The target is a bacterial sulfotransferase domain-containing protein.

Target sequence: MVEVYFHVGLGKTGSKYLQFVFFPALKGVNYIHMTKYKKSKEIIKKAGEGKFLVSREFDRQFEREVKWFSSDFPDAGAIMVLRRHDEWILSQYKRFIKNGHRFSFDEFFNLNNTGFFRIEHMLFYKKIKFLERHFTKKPLVLLYDELRSNPKSFLDKIAAYTGTTYDKSRIKFSKKHTSYSEKQLKFIYVLSKHIDLVPGDSKIKKYLFVYPIRYPVLYLSKYVPDRFVPEVNFMPDRKKLEKIREFFKEDWEKCVDYVEHSNEVLFPH

Starting minibinder: MPINPFELANALILFVLSGDEDIRREALRIIKQFGRTLDDHDEKFDLLDDLQDFLYETGADEDLQEEVFEPFDNPDDFF

Structure prediction before any mutation:
């Protein structure tokens, strides 16, 4: 008898903390590390019995990967973490900039739906319903804000859902869960205007020019005094982020309502 | 700073380009040591994100992906 749990991300919702700190510490489950995701179905089938936890964070590939996994494990318990839309897309943009891309925020994402990220990629309630259609177990949906504000409650819900335990005294909590400083991003952004820092397909470009420049700039820039940091503003202003939050307000409210009602179903008093 | 970021970049490049297991293992030792010198957990998580993005950009196969993250499987050893 095989019992399977499947953490699907999303990206930029604390997945690295879960994958490298929390999931390895769970007792009563065979955690298949996120690096073995593509082999996970073979590993589980070869074992033939036991409780397994698989983890991989998705963004644009979400539906494809859920279909792929659920085709063999339709009774798996899915676990998904959500982050409010404006915060999530900003975090994705920071990753885009960190990797040498020089698109403006509007070219990356806009409410006219002409950007690299599309509105349909950000319909989180639709993703919840997609999990319900492809898995017979009710998914565990969690909010990233809870991981930051009440991590014990967040982690306890995962343990209860999976029927596992962990040593609370040995779990170290990330204090901020912030990524890449504004200073690091400013240096990459300014440099990317003069030097192509996107690797592309060329081995010469990648290994002789992109990586030998991009990584030292990322990790050395944090030592530059603030007075020498380039004065550039590539980040969306507060009003633009507020408009994004308002545009997705109904979607977010549906997700929050789902989380509250599903917690009562999954963890009855 | 015991491992400078130029050494990190060189180790990453050698890891994906070398067919020699000894060279890859030494590159992994350098990458792990760089991560251990980072002062806070958020910087360590940034390095793990960088490793994942690097492997994606270079087209590394699943065996290489497992190999690069193997040194970080024990949270007590890295965090």
């Amino acid at each position: 008898m095989v019992e399977v749990y499947f953490h699907v991300g999303l990206g930029k919702t604390g997945s690295k903390y879960l994958q490298f700190v929390f999931f390895p510490a769970l007792k009563g489950v065979n955690y298949i590390h996120m690096t073995k995701y593509k082999k996970s179905k073979e590993i589980i089938k070869k074992a033939g019995e036991g409780k397994f936890l698989v983890s991989r964070e998705f963004d644009r590939q979400f539906e494809r990967e859920v279909k792929w996994f659920s085709s063999d494990f339709p009774d798996a318990g899915a676990i998904m973490v959500l982050r409010r839309h404006d915060e999530w897309i900003l975090s994705q943009y920071k990753r885009f900039i960190k990797n040498g891309h020089r698109f403006s925020f509007d070219e990356f994402f806009n409410l006219n739906n002409t950007g690299f990220f599309r509105i349909e990629h950000m319909l989180f309630y639709k993703k919840i319903k997609f999990l319900e259609r492809h898995f017979t177990k009710k998914p565990l949906v969690l909010l990233y804000d809870e991981l930051r504000s009440n991590p014990k409650s967040f982690l306890d819900k995962i343990a209860a859902y999976t029927g596992t335990t962990y040593d609370k005294s040995r779990i170290k909590f990330s204090k901020k869960h912030t990524s890449y400083s504004e200073k690091q991003l400013k240096f990459i952004y300014v440099l990317s205007k003069h030097i192509d820092l996107v690797p592309g397909d060329s081995k010469i470009k990648k290994y002789l020019f992109v990586y030998p420049i991009r990584y030292p700039v990322l990790y050395l820039s944090k030592y530059v005094p603030d007075r020498f940091v380039p004065e550039v503003n590539f980040m969306p202003d507060r009003k633009k982020l507020e408009k994004i939050r308002e545009f997705f307000k109904e979607d977010w409210e549906k997700c929050v309502d789902y989380v509250e009602h599903s917690n009562e179903v999954l963890f009855p008093h | 700073m015991p491992i400078n970021p130029f050494e990190l970049a060189n180790a990453l490049i050698l890891f994906v380009l070398s067919g020699d297991e000894d060279i890859r293992r030494e590159a992994l030792r350098i990458i792990k040591q760089f991560g251990r010198t980072l002062d806070d957990h958020d910087e360590k998580f940034d390095l793990l994100d960088d490793l994942q993005d690097f492997l994606y950009e270079t087209g590394a196969d699943e065996d290489l992906q497992e190999e690069v993250f193997e040194p970080f499987d024990n949270p007590d050893d890295f965090f």

All structures and binding effects here are predicted by computation; none has been measured in a lab.

## Design 1: positions 45 and 48

With F to H at position 45 and L to F at position 48, the binder is predicted to lose much of its affinity. The original helix 3 residues lie against target K16, Y17, F20 and V21. The variant has no reliable pose, so contacts cannot say which swap is responsible.

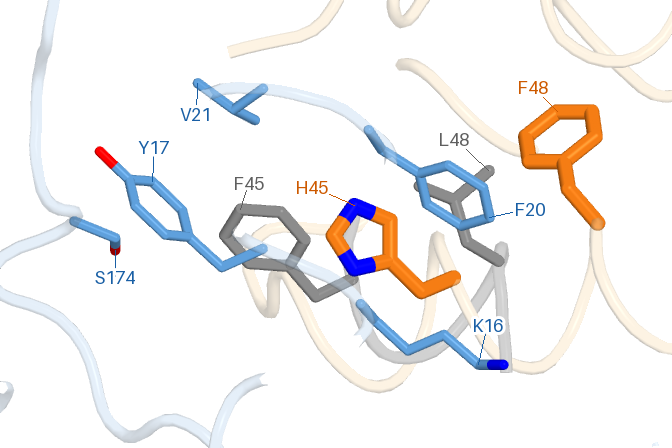
The swaps at 45 and 48, old side chains gray and new ones orange, with target K16, Y17, F20 and V21 in blue. Here and below, any dashes link polar atoms that lie close in one sampled model; a bond that most other predictions lack is treated as absent in the text.

## Design 2: positions 12 and 13

The predicted effect of L to F at position 12 and I to Y at position 13 is a large reduction in binding. On helix 1, position 12 loses target Y215, while position 13 loses target Y211 and P212 and only grazes Y207. The rings may be too bulky here.

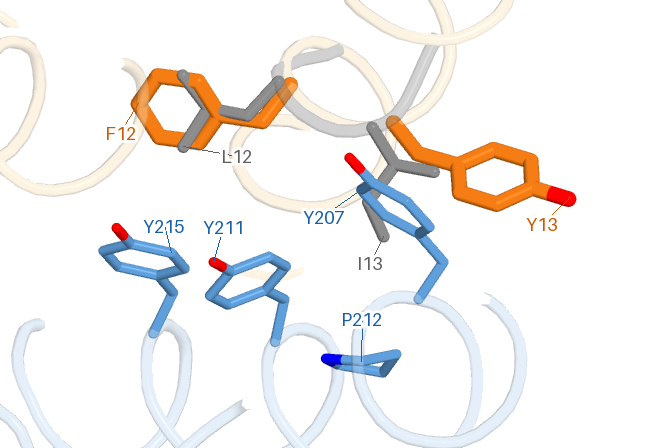
The swaps at 12 and 13 with target Y207, Y211, P212 and Y215.

## Design 3: positions 8 and 45

Swapping L to F at position 8 and F to Y at position 45 is neutral for predicted binding. F8 keeps target Y219 and adds Y215. Y45 touches target K16, Y17 and V21 as before, with no hydrogen bond to the target for its hydroxyl. The starting sequence remains the working design.

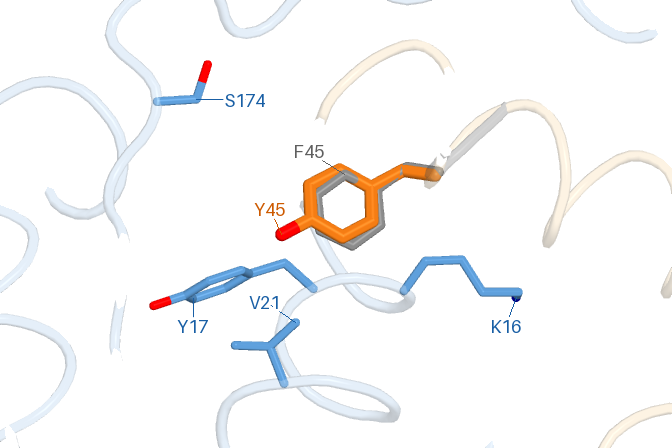
F to Y at position 45 with target K16, Y17 and V21.

## Design 4: position 49

With D to E at position 49, the variant is expected to bind about as strongly as the working design. The longer acid keeps its salt bridge to target K12, but trades the one to K16 for a hydrogen bond to Y180 and contact with R95. The exchange seems even, and the swap is not kept.

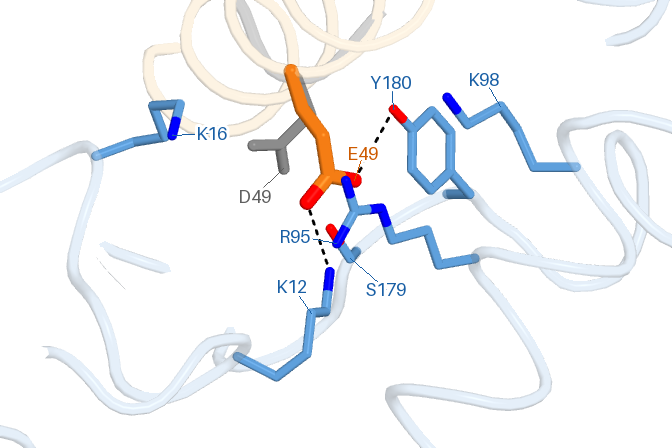
D to E at position 49 with target K12, K16, R95 and Y180.

## Design 5: position 62

The variant with E to Y at position 62 loses predicted affinity heavily. E62, on helix 4, rests against target K39 and hydrogen-bonds to its backbone. An acid plausibly suits this lysine-rich patch better than a ring, though the variant gives no dependable pose to check.

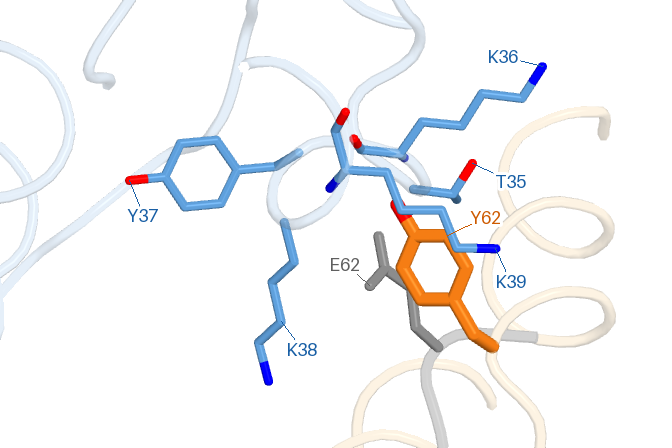
E to Y at position 62, overlaid on the earlier pose, with target K36, K38 and K39.

## Design 6: position 8

The computed effect of L to F at position 8 alone is an improvement in binding. Leucine touches only target Y219, whereas the broader ring reaches Y215 too, probably covering this aromatic surface better. That suggests Y45 cancels the benefit in design 3. F8 enters the working design.

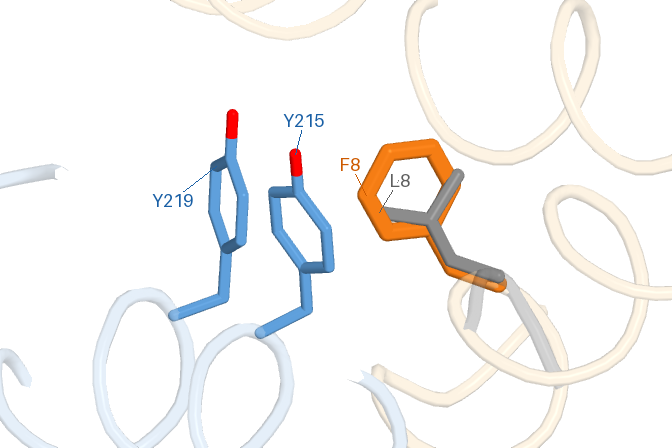
L to F at position 8 with target Y215 and Y219.

## Design 7: positions 6 and 75

Swapping F to L at position 6 and P to M at position 75 is unfavorable for predicted binding. L6 keeps target P216 but loses L220. In the binder's final loop, M75 touches target F20 as well as V21. Lost helix 1 packing or lost proline rigidity could outweigh that addition.

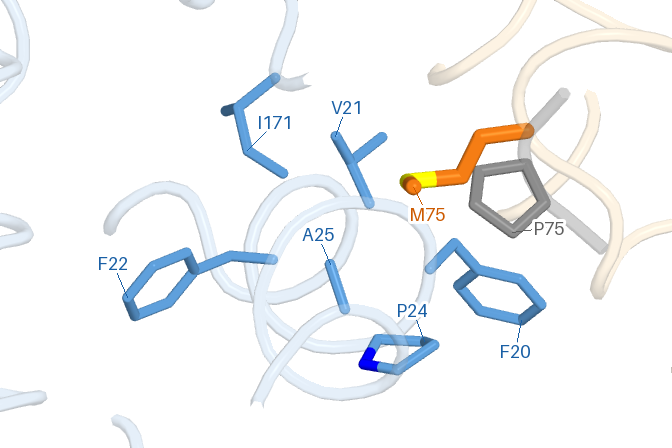
P to M at position 75 with target F20, V21 and P24.

## Design 8: positions 48 and 52

With L to M at position 48 and Q to E at position 52, the variant is predicted to bind more strongly than the working design. M48 retains target K16 and F20. Position 52 exchanges hydrogen bonds to target K16 and E57 for salt bridges to K16 and R95. These may outweigh repulsion from target E57, although neither swap is tested alone. Both carry forward.

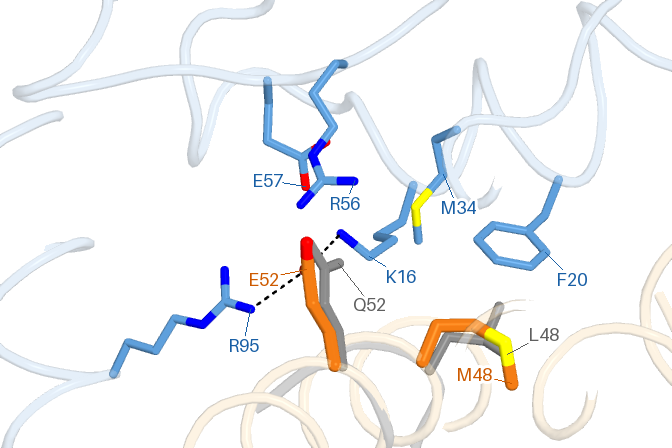
The swaps at 48 and 52 with target K16, F20, E57 and R95.

## Design 9: positions 45 and 52

The variant with F to Y at position 45 and E to L at position 52 suffers a large loss of predicted affinity. The binder sits differently: Y45 leaves target V21 and picks up F20 and H177, while L52 lies on F20 without salt bridges. Losing the charge may hurt, but Y45 is also suspect.

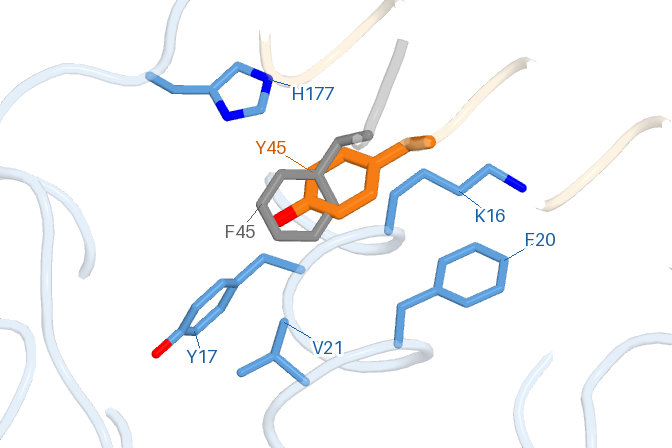
F to Y at position 45 with target K16, Y17, F20 and H177.

## Design 10: positions 17 and 79

The modelled effect of L to K at position 17 and F to Y at position 79 is reduced binding. K17 still touches target Y207. Y79 leaves target F20 and hydrogen-bonds to the K172 backbone, while binder D40 loses its salt bridge to target K176. These mixed changes point to no single cause.

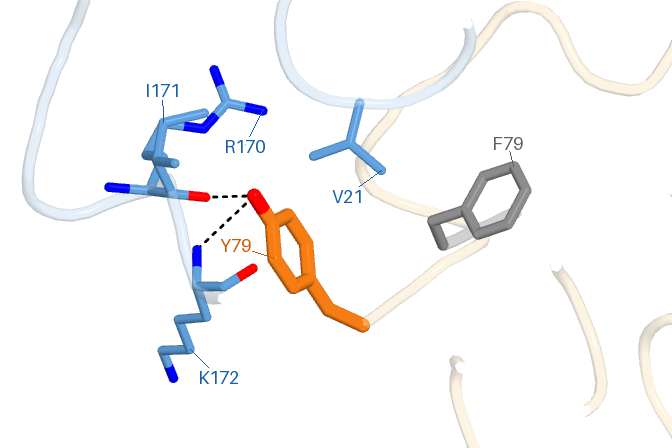
F to Y at position 79, the old binder overlaid on the new pose, with target V21 and K172.

## Design 11: position 54

Swapping F to D at position 54 is strongly unfavorable for predicted binding. F54, on helix 3, nestles against target Y211 and Y215. The variant cannot be placed confidently, but a short acid would likely sacrifice that packing and be costly to bury.

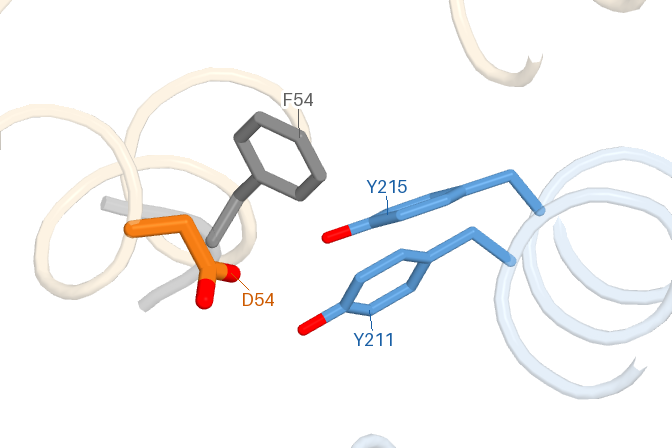
F to D at position 54, overlaid on the earlier pose, with target Y211 and Y215.

## Design 12: positions 17 and 75

With L to A at position 17 and P to A at position 75, the variant is expected to bind far less strongly than the working design. A17 still reaches target Y207, but A75 loses the proline's contact with target P24. Less buried surface and a looser loop may contribute, though the contacts hardly explain so large a drop.

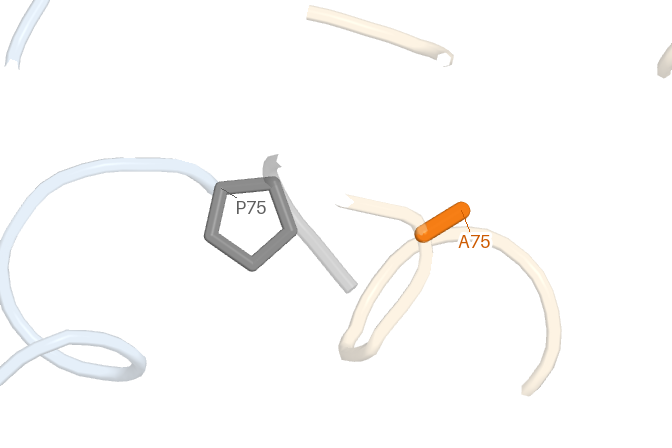
P to A at position 75, the old binder overlaid on the new pose, with no target residue near enough to draw.

## Design 13: positions 38 and 46

The variant with L to R at position 38 and D to E at position 46 loses a great deal of predicted affinity. Loop residue L38 rests on target Y219, whereas R38 puts positive charge beside target K222. E46 still touches target Y180 but loses the backbone hydrogen bonds there and the S179 contact. Repulsion and an overlong acid are both plausible causes.

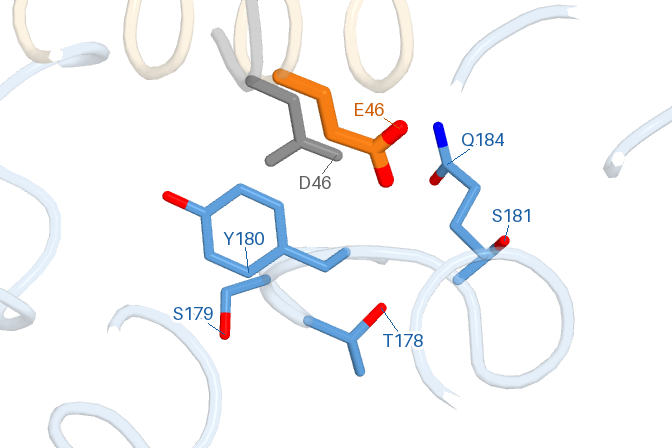
D to E at position 46 with target T178, S179 and Y180.

## Design 14: position 75

The computed effect of P to Y at position 75 is a steep reduction in binding. The ring contacts target V21 and K172 instead of P24, and the binder shifts. Its F8, A9 and L12 lose target Y219, P216 and Y215 respectively, with the latter two moving onto P212. A bulky loop residue can apparently unsettle helix 1.

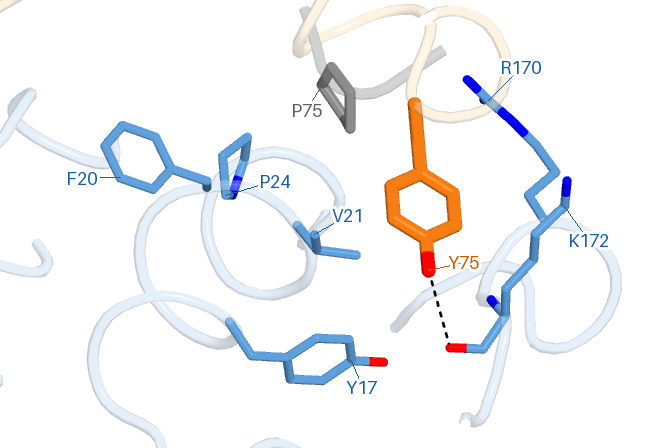
P to Y at position 75 with target V21, P24 and K172.

## Design 15: positions 17 and 41

Swapping L to Q at position 17 and H to M at position 41 is favorable for predicted binding. Q17 keeps target Y207. On helix 3, H41 merely brushes target K172 and S174, whereas the flexible, nonpolar M41 settles against both, plus Y17, V21 and F173. That packing may explain the gain, but the swaps are not tested separately. Both are kept.

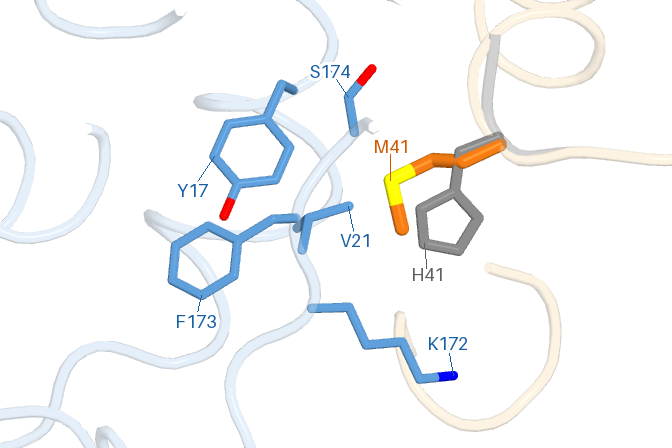
H to M at position 41 with target Y17, V21, K172, F173 and S174.

## What this target wants

Design 15 is the best overall, predicted to bind far better than the start. It carries F8, Q17, M41, M48 and E52.

Final sequence: MPINPFEFANALILFVQSGDEDIRREALRIIKQFGRTLDDMDEKFDLMDDLEDFLYETGADEDLQEEVFEPFDNPDDFF

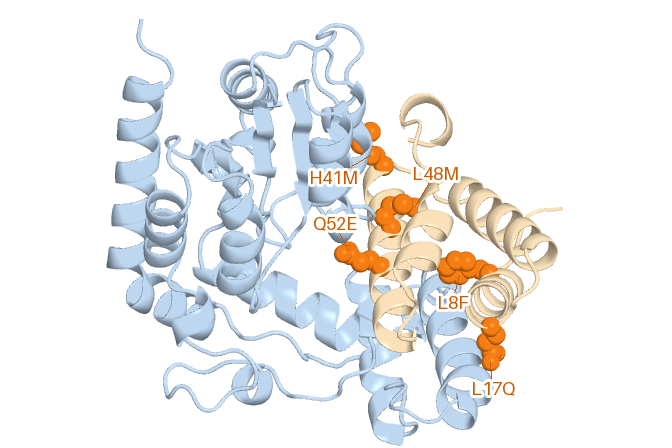
The final complex, target pale blue and binder pale orange, with the changed side chains as orange spheres.

The predictions favor nonpolar cover on two target patches. The helical face from target Y207 to L220 takes rings at binder positions 6, 8 and 54, and aliphatic side chains at 12, 13 and 38. The patch around target Y17, F20, V21 and P24 takes methionine at 41 and 48, phenylalanine at 45 and 79, and proline at 75.

They also favor acids: at binder positions 49, 50, 52 and 53, facing target K12, K16, R95 and K98, and at 62, 63 and 66, facing target K38 and K39. Position 49 accepts either acid, while the short D42 and D46 hydrogen-bond to the target loop from S174 to Y180.

Single swaps argue against an acid at 54 and tyrosine at 62 or 75. Paired swaps argue, less specifically, against rings at 12, 13 and 48, polar rings at 45, positive charge at 38, a longer acid at 46 and a nonpolar residue at 52.